# Nanobody design against Arabidopsis thaliana N-glycosylase/DNA lyase OGG1

Target sequence: MKRPRPTSQPSISSTVKPPLSPPVTPILKQKLHRTGTPKWFPLKLTHTELTLPLTFPTGQTFRWKKTGAIQYSGTIGPHLVSLRQRPGDDAVSYCVHCSTSPKSAELALLDFLNAEISLAELWSDFSKKDPRFGELARHLRGARVLRQDPLECLIQFLCSSNNNIARITKMVDFVSSLGLHLGDIDGFEFHQFPSLDRLSRVSEEEFRKAGFGYRAKYITGTVNALQAKPGGGNEWLLSLRKVELQEAVAALCTLPGVGPKVAACIALFSLDQHSAIPVDTHVWQIATNYLLPDLAGAKLTPKLHGRVAEAFVSKYGEYAGWAQTLLFIAELPAQKTLLQSFSQPINKLDESAEVNETSCDTLKP

Starting nanobody, numbered sequentially along the chain: QVQLVESGGGLVQPGGSLRLSCAASGFTFSSYEMTWVRQAPGKGPEWIATIGTAGDTMRDDSTKGRFTISRDNAKNTLYLQMTSLKPEDTALYYCAREGYSDSSDYEPFDYRGPGTQVTVSS

Predicted starting complex, target first:
Amino acid sequence: MKRPRPTSQPSISSTVKPPLSPPVTPILKQKLHRTGTPKWFPLKLTHTELTLPLTFPTGQTFRWKKTGAIQYSGTIGPHLVSLRQRPGDDAVSYCVHCSTSPKSAELALLDFLNAEISLAELWSDFSKKDPRFGELARHLRGARVLRQDPLECLIQFLCSSNNNIARITKMVDFVSSLGLHLGDIDGFEFHQFPSLDRLSRVSEEEFRKAGFGYRAKYITGTVNALQAKPGGGNEWLLSLRKVELQEAVAALCTLPGVGPKVAACIALFSLDQHSAIPVDTHVWQIATNYLLPDLAGAKLTPKLHGRVAEAFVSKYGEYAGWAQTLLFIAELPAQKTLLQSFSQPINKLDESAEVNETSCDTLKP
Amino acid sequence: QVQLVESGGGLVQPGGSLRLSCAASGFTFSSYEMTWVRQAPGKGPEWIATIGTAGDTMRDDSTKGRFTISRDNAKNTLYLQMTSLKPEDTALYYCAREGYSDSSDYEPFDYRGPGTQVTVSS
């Protein structure tokens, strides 16, 4: 990952751009190749760099499906891929079911996984800064932050407001069905995510009939706002990778349905903003327990969102969003039960049995 | 004061039916999406269905259409009609109010009821 060195001059990147776009070939003009019995190849990421159950079903994406006991499948642009990790294997394996080419699929997969970022190096640094992180990390290795397409990430997280993971997933499945069908795996249909143009042809009424509720207005409003951006809405979203986090969040919050938490999700999971902190009730509890104890018992407000984010960045540095992601995963019910068995030789659960009416998704108990 | 109170649970044989109710008070019921969730012992919460303010619904596929959510806004009551019940349906069933916002919601807490137990066994 490239970072400019800190200099004596503030960056003015927020006012400069054309967004550099890699040349984007419209998907409908590229030939897709489908494979009925694809071969498996090793991906150069060990289990300590990628653990599938700690990466995919954790609320950063809703478009990847568990398609076998040790297998997850999803799409990246025009590519339909599966990942698996056999017990005893050091590396994760992948296969390509549909793609423009096998090489393009592999490159897209590595980019999607942020594979150039060493999780081991980050977690070593976090552990030096916070021994609690070190204890959790020993048991929860391989929780990566994905690098999603910005439009895809944006629409997914518009569905996430005041919503539960299962309902979000069903909404995202509907949106995905608007795109090109790429194949079926384990009874699931997989589609390339629809283009901004395709999304613009779905009315608010159609989304409401599909069960989106008030989110229908946010989706159609955001699609309209993106289509009005000079140079195009996809290019506008990509340009936010090159500005300061505060500018990216402010820009995202101009979109219907995007508040600070949703903006931070998009920034962290699609815009290379590694210090973004999506603040919800779990993250609030972590922050008040360990970083801002003077605020214990206070109600999370929009003004306090910035204070929580600043506390995480002060503690963990420029990759604080990756640290926060692990701390969040550690609070999920499956991981919490496992972690308590390591830290408690006897007796009662530390964690109250009423844990978690709240989830990573801002949603239901 | 927001309150949600579930009723209608109980012991039922496999293949049987139950109708759960959730009485709502302390808020404008018709302005909120409402949800049924269940939680079996030792498992995480499982979304069943949501009904919107216009009566539009979305259901989890795992119940295969055996469960139907509905609402009566004049009575401030949410319903879950369950049919063809199976032992796997044994759980605590509770209703919840979805939060509402014109942007990302900062509410750290959805309101839910204490739940009503459904036990399906012969």
């Amino acid at each position: 990952m490239k970072r400019p060195r800190p200099t004596s001059q503030p960056s003015i990147s927020s006012t400069v751009k054309p967004p550099l776009s890699p040349p984007v070939t419209p998907i409908l003009k590229q030939k897709l190749h489908r494979t009925g019995t694809p071969k498996w190849f090793p991906l150069k990421l060990t289990h300590t760099e990628l653990t599938l159950p700690l990466t995919f079903p954790t609320g950063q994406t809703f478009r990847w499906k568990k398609t076998g006991a040790i297998q997850y499948s999803g799409t990246i642009g025009p590519h339909l891929v599966s990942l698996r990790q056999r017990p005893g294997d050091d590396a994760v394996s992948y296969c390509v079911h549909c793609s423009t080419s096998p090489k393009s699929a592999e490159l897209a997969l590595l980019d999607f996984l942020n594979a150039e970022i060493s999780l081991a190096e980050l977690w070593s640094d976090f552990s030096k800064k916070d021994p609690r992180f070190g204890e959790l990390a020993r048991h929860l290795r391989g929780a990566r932050v994905l690098r999603q397409d910005p439009l895809e990430c944006l629409i997914q997280f518009l569905c996430s407001s005041n919503n539960n993971i299962a309902r979000i997933t069903k909404m995202v499945d509907f949106v995905s069905s608007l795109g090109l069908h790429l194949g079926d795996i384990d009874g699931f249909e997989f589609h390339q995510f629809p283009s901004l143009d395709r999304l613009s042809r779905v009315s608010e009424e159609e989304f409401r009939k599909a069960g989106f509720g008030y989110r229908a207005k946010y989706i159609t409003g955001t699609v309209n706002a993106l289509q009005a951006k000079p140079g195009g809405g996809n290019e506008w979203l990509l340009s936010l990778r090159k500005v300061e986090l505060q500018e990216a969040v402010a820009a995202l919050c101009t979109l219907p349905g995007v508040g600070p938490k949703v903006a931070a999700c998009i920034a962290l999971f699609s815009l290379d903003q590694h210090s973004a902190i999506p603040v919800d009730t779990h993250v609030w509890q972590i922050a008040t327990n360990y970083l801002l104890p003077d605020l214990a018992g206070a109600k999370l407000t929009p003004k306090l969102h910035g204070r929580v984010a600043e506390a995480f960045v002060s503690k963990y540095g420029e990759y604080a969003g990756w640290a926060q992601t692990l701390l969040f995963i550690a609070e999920l019910p499956a991981q919490k039960t496992l972690l308590q068995s390591f830290s408690q030789p006897i007796n009662k659960l530390d964690e109250s049995a009423e844990v978690n009416e709240t989830s990573c998704d801002t949603l239901k108990p | 004061q927001v309150q949600l109170v579930e009723s209608g649970g109980g012991l039922v044989q496999p293949g049987g039916s139950l109708r759960l109710s959730c009485a709502a008070s302390g808020f404008t019921f018709s302005s909120y999406e409402m949800t049924w969730v269940r939680q079996a012992p030792g498992k995480g919460p499982e979304w069943i269905a949501t009904i919107g303010t216009a009566g539009d619904t979305m259901r989890d596929d795992s119940t295969k259409g055996r469960f139907t959510i509905s609402r009566d806004n004049a009575k401030n009551t949410l319903y879950l009609q369950m049919t063809s019940l199976k032992p796997e349906d044994t759980a605590l069933y509770y209703c919840a109010r979805e939060g509402y916002s014109d942007s990302s919601d900062y509410e750290p807490f959805d309101y839910r009821g204490p739940g009503t137990q459904v036990t399906v066994s012969s």

All structures and effects described here come from computation, not from experiment.

## CDR3 and the neighbouring loops

Round 1 gives the binder lysine in place of Arg97, which has no lasting target contact, and tryptophan in place of Tyr106, which rests against target Pro260, Pro302 and His305. Predicted affinity for this variant goes up, and it becomes the parent sequence.

Trp106 lies against target Lys261, Asp280 and His305, while Lys97 stays off the interface. The larger ring is the likelier cause, though neither change is tested alone.

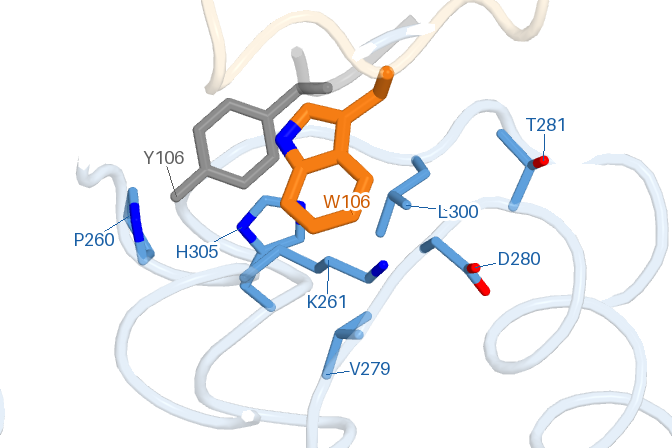
Tryptophan in place of Tyr106, with the old side chain gray, the new one orange and target residues, including Lys261, Asp280 and His305, blue. Each close-up shows one of several predicted models, with close polar atoms joined by dashes; only those that persist from model to model count as bonds in the text.

Round 2 puts serine in place of Met58, aspartate in place of Glu98, phenylalanine in place of Tyr100, valine in place of Ser101 and histidine in place of Trp106. On the target, Met58 touches Lys170, Met171 and Gly211, Glu98 pairs with Arg167, Tyr100 grazes Asn162, Ser101 meets Tyr214, and Trp106 lies by Asp280. The modelled interface binds about the same, so the parent sequence stays.

The binder shifts, with Ser58 hydrogen-bonding to target Arg167 and the changed CDR3 residues gathering at target Asn162 and Asn164. These contacts may offset those lost.

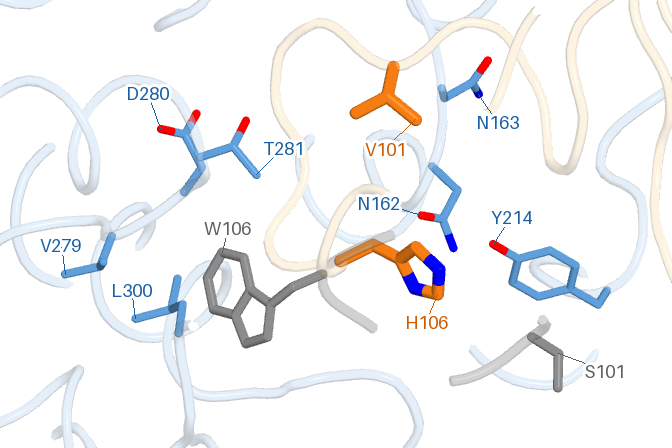
Histidine in place of Trp106 and valine in place of Ser101, with target Asn162, Tyr214 and Asp280.

Round 3 tries tyrosine in place of Glu33, histidine in place of Asp56, glutamine in place of Glu98, and serine in place of both Asp102 and Asp105. Both glutamates form salt bridges with target Arg167, and Glu33 also with Arg215. The aspartates respectively touch target Arg208 and brush Tyr218 and Asn162. When it comes to this set, predicted binding gets far worse, and the changes are dropped.

No reliable pose emerges. Removing so much negative charge probably spoils the match with the target's arginines.

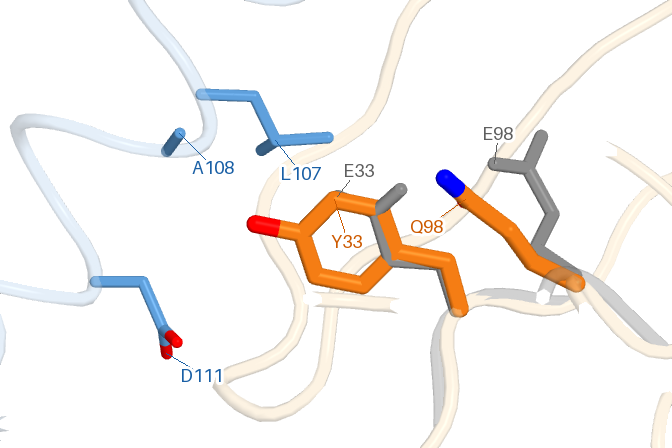
Tyrosine in place of Glu33 and glutamine in place of Glu98, with the old binder overlaid on the new pose by target Leu107, Ala108 and Asp111.

## The middle of CDR3

Round 4 introduces proline in place of Asp102, aspartate in place of Ser104 and tyrosine in place of Trp106. On the target, Asp102 grazes Tyr218, Ser104 skims Gly259 and Pro260, and Trp106 meets Lys261, Asp280 and His305. Predicted affinity stays about the same, and nothing is kept.

In a shifted pose, Pro102 sits against target Tyr218 and Gly257, and Tyr106 against target Thr281 and Leu300, apparently an even trade.

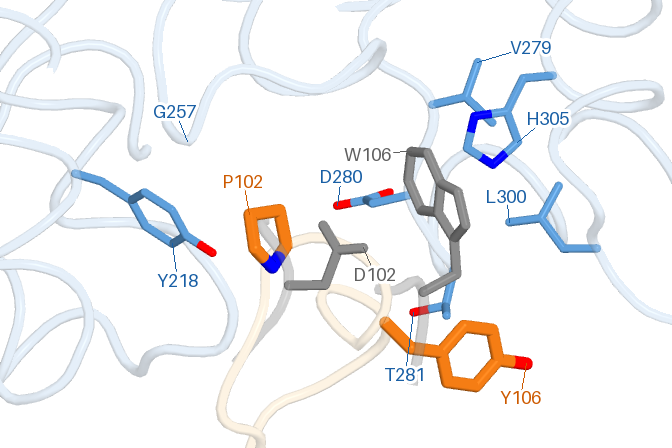
Tyrosine in place of Trp106 and proline in place of Asp102, with target Tyr218, Gly257, Thr281 and Leu300.

Round 5 combines tyrosine in place of Arg59, valine in place of Thr63, phenylalanine in place of Ser103, glycine in place of Ser104 and tyrosine in place of Trp106. Arg59 brushes target Lys170, Thr63 has no stable contact, both serines skim the region around target Gly259, and Trp106 sits as before. The interface is predicted to bind far better, making this the parent sequence.

The pose shifts, and Phe103 covers target Asp280, Leu300, Thr301 and Pro302. Tyr106 nestles among target Gly59, Phe62, Ile168 and Phe328, while backbone hydrogen bonds link Gly104 to target Lys261, and Ser101 and Asp105 to target Asn162. Glycine's flexibility may help both rings reach nonpolar surfaces. Tyr106 alone seems insufficient, since round 4 also includes it.

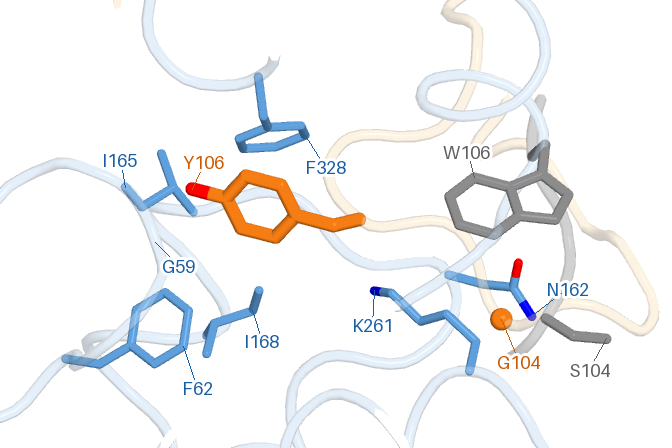
Tyrosine in place of Trp106 and glycine in place of Ser104, with the old binder overlaid on the new pose by target Phe62, Lys261 and Phe328.

Round 6 puts aspartate in place of Tyr59, which grazes target Lys170, along with leucine in place of Phe103 and asparagine in place of Tyr106, the rings by target Leu300 and Phe328. Computed binding stays roughly where it was, as does the parent sequence.

The binder moves so that Leu103 meets target Phe62, Ile165 and Phe328, leaving Asn106 only glancing contacts. Leucine may compensate by taking over the hydrophobic patch.

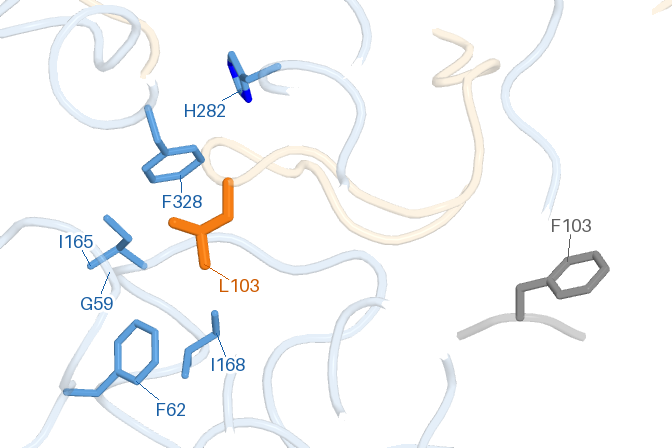
Leucine in place of Phe103, with the old binder overlaid on the new pose by target Phe62, Ile165 and Phe328.

Round 7 tests arginine in place of Tyr59, threonine in place of Asp105 and histidine in place of Glu107. On the target, Tyr59 brushes Lys170, Asp105 hydrogen-bonds to Asn162, Asn163 and Thr281, and Glu107 to Asn163 and Ile165. Predicted affinity is about unchanged, and the set is not kept.

The binder docks differently, with Thr105 and His107 just reaching target Gln285. The contacts do not explain why losing those bonds costs so little.

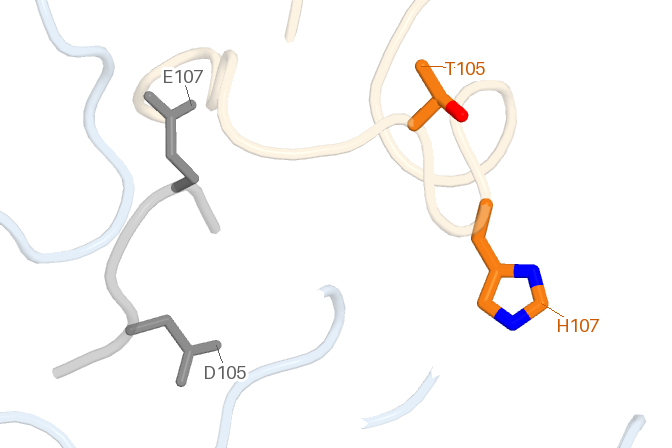
Threonine in place of Asp105 and histidine in place of Glu107, with the old binder overlaid on the new pose and no target residue near enough to draw.

## Around target Asn162 to Asn164

Round 8 puts arginine in place of Lys97, which is off the interface, and glycine in place of Pro108, which leans on target Asn162 and Asn163. The modelled interface binds worse, so the parent sequence stands.

Arg97 makes no steady contact, and Gly108 only grazes target Asn163. As the pose shifts, Gly104 and Asp105 lose backbone hydrogen bonds, suggesting that the rigid proline braces the loop.

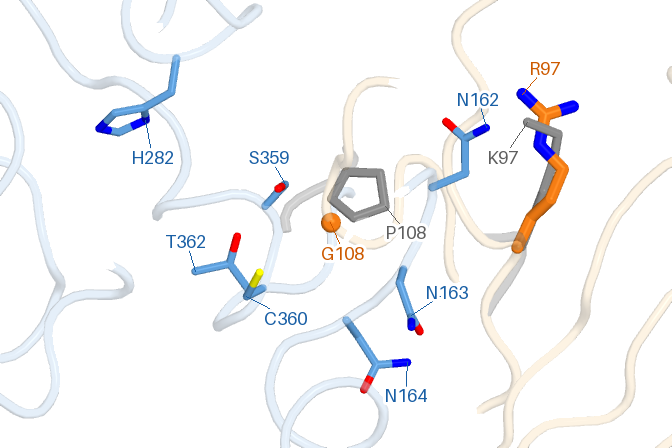
Glycine in place of Pro108 and arginine in place of Lys97, with target Asn162, Asn163 and Asn164.

Round 9 repeats arginine in place of Lys97, adding glutamine in place of both Glu98 and Tyr100, and glutamate in place of Asp102. Glu98 hydrogen-bonds to target Asn164 and Tyr100 rests on target Asn162, while the others lack steady contacts. Here, predicted binding gets far better, and all four changes are carried forward.

Gln98 hydrogen-bonds to the backbone of target Asn162, which Gln100 brushes. Glu102 skims target Pro302, and Pro108 gains contact with target Asn164. A neutral amide at 98 may suit this asparagine stretch, but its contribution is not isolated.

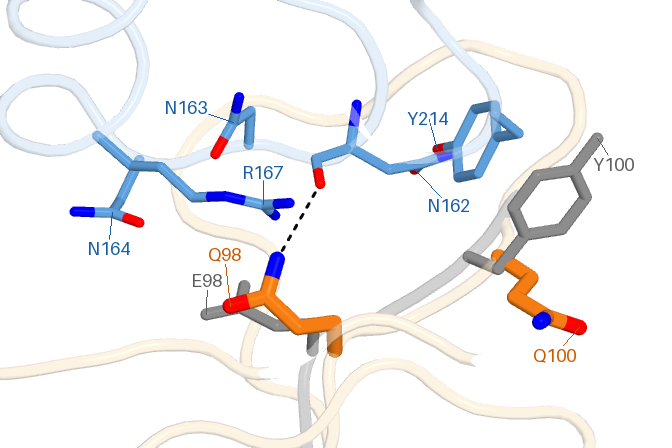
Glutamine in place of both Glu98 and Tyr100, with target Asn162, Asn164 and Arg167.

Round 10 brings glutamine in place of Tyr59, threonine in place of Gly99 and serine in place of Asp105. The first two old residues graze target Lys170 and Asn162 respectively, and Asp105 bonds to target Asn162, Asn163 and Thr281. Predicted affinity stays about level, leaving the parent sequence unchanged.

Ser105 keeps a hydrogen bond to target Thr281, and Thr99 settles against target Asn162. Removing a negative charge beside target Asp280 may balance the lost bonds.

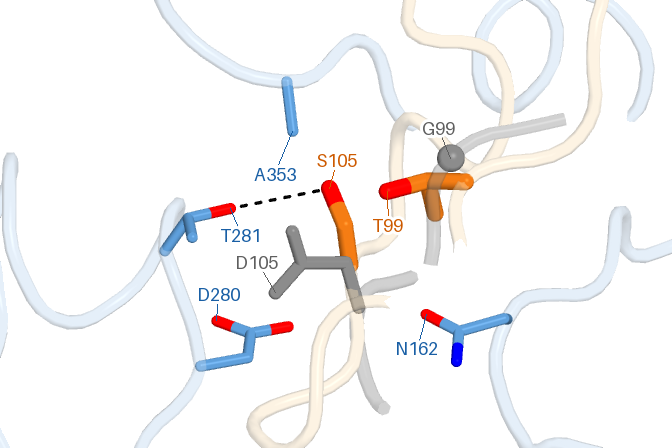
Serine in place of Asp105 and threonine in place of Gly99, with target Asn162, Asp280 and Thr281.

Round 11 uses serine in place of Asp56, valine in place of Met58, serine in place of Phe103 and tyrosine in place of Asp105. On the target, Asp56 bonds to Gly213, Met58 touches Lys170, Met171 and Gly211, Phe103 covers Leu300 to Pro302, and Asp105 links Asn162 and Thr281. The interface is expected to bind far worse, and the variant is discarded.

In the shifted pose, both serines make only faint contact and Val58 retains just target Lys170. Tyr105 spreads over target Lys261, Leu300 and their neighbours, but probably cannot make up for weaker packing in both loops.

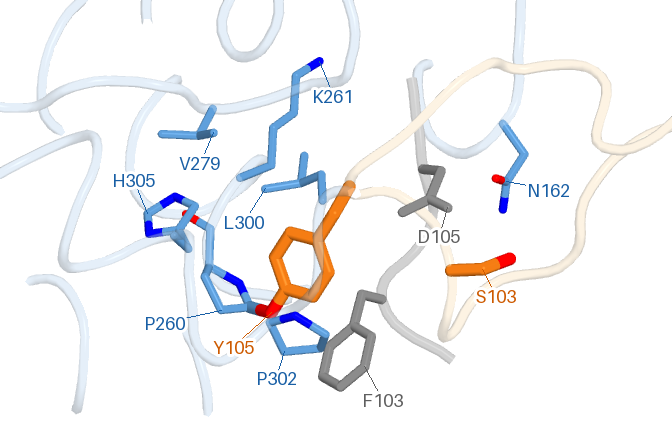
Tyrosine in place of Asp105 and serine in place of Phe103, with the old binder overlaid on the new pose by target Asn162, Lys261 and Leu300.

Round 12 puts alanine in place of Gly99 and histidine in place of Gln100, where both old residues lightly touch target Asn162. With this pair, computed binding stays about where it was, and neither is kept.

His100 reaches target Tyr214, but Phe103 leaves target Asp280 and Pro108 leaves target Asn164, so gains and losses may cancel.

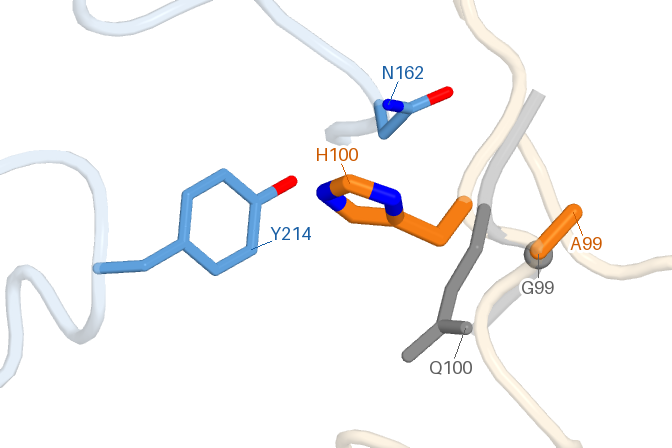
Histidine in place of Gln100 and alanine in place of Gly99, with target Asn162 and Tyr214.

## Around target Lys170, Gly213 and Phe328

Round 13 tries serine in place of Gly52, threonine in place of Val63, glutamate in place of Lys64 and valine in place of Tyr111. None of the old residues holds a steady target contact. Predicted affinity goes up slightly, and this becomes the parent sequence.

Glu64 forms a salt bridge with target Lys170, and Ser52 brushes target Gly213. The charge reversal is a plausible source of the small gain.

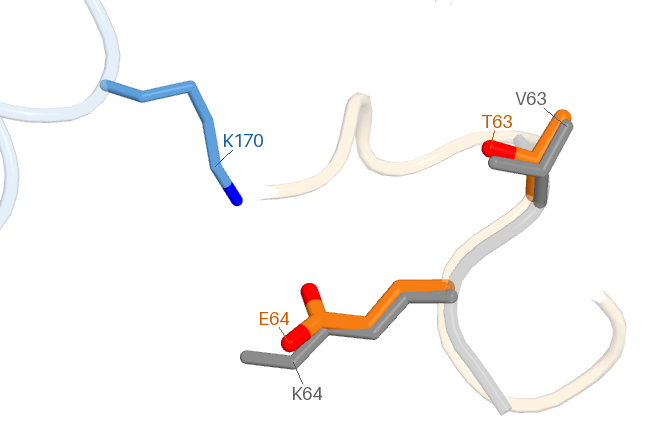
Glutamate in place of Lys64 and threonine in place of Val63, with target Lys170.

Round 14 puts threonine in place of Ser52, beside target Gly213, and phenylalanine in place of Tyr106, which lies against target Ile165, Phe328 and Leu332. The modelled interface binds slightly better, and both changes are kept.

Thr52 fits against target Gly211 and Gly213, perhaps helped by its extra methyl group. Phe106 still meets target Ile165 and Phe328, suggesting that the hydroxyl is dispensable.

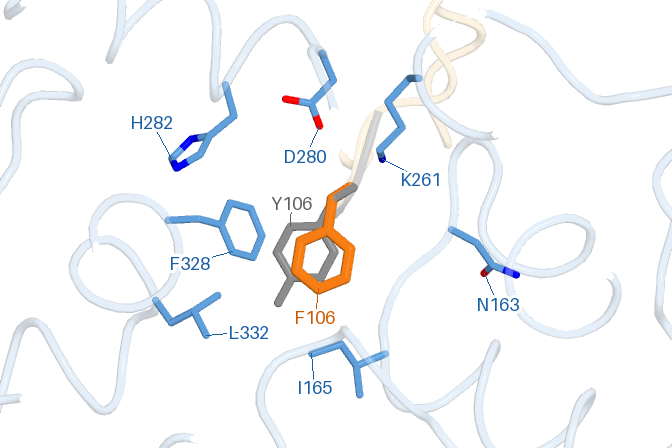
Phenylalanine in place of Tyr106, with target Ile165, Asp280 and Phe328.

## The whole interface

Round 14 gives the best design overall, predicted to bind far better than the start: QVQLVESGGGLVQPGGSLRLSCAASGFTFSSYEMTWVRQAPGKGPEWIATITTAGDTMYDDSTEGRFTISRDNAKNTLYLQMTSLKPEDTALYYCARQGQSEFGDFEPFDVRGPGTQVTVSS

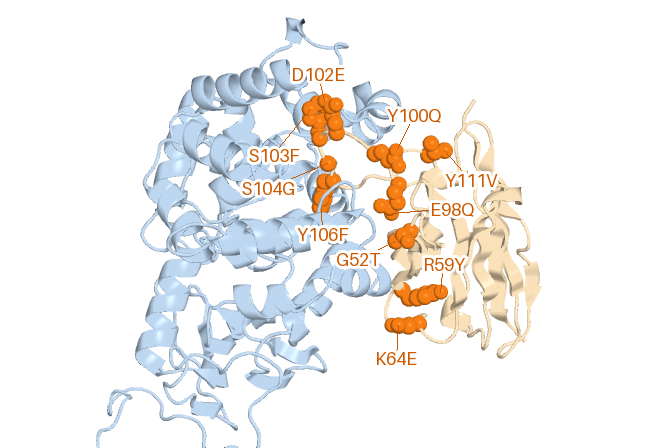
The final complex, with the target pale blue, the binder pale orange and side chains that differ from the start as orange spheres.

The predictions favor acidic binder residues facing the target's basic ones: Glu33 at Arg167 and Arg215, Asp56 at Lys209, and Asp61 and Glu64 at Lys170. They also favor hydrophobic side chains, with Trp47 and Met58 around target Lys170, Phe103 on target Leu300 to Pro302, and Phe106 against target Ile165 and Phe328. Polar Gln98, Ser101 and Asp105 hydrogen-bond to target Asn162, in a loop probably shaped by Gly104 and Pro108.

The changes to avoid, each seen only in combination, are stripping several acidic residues, shrinking Met58 and Phe103 together, and putting glycine in place of Pro108.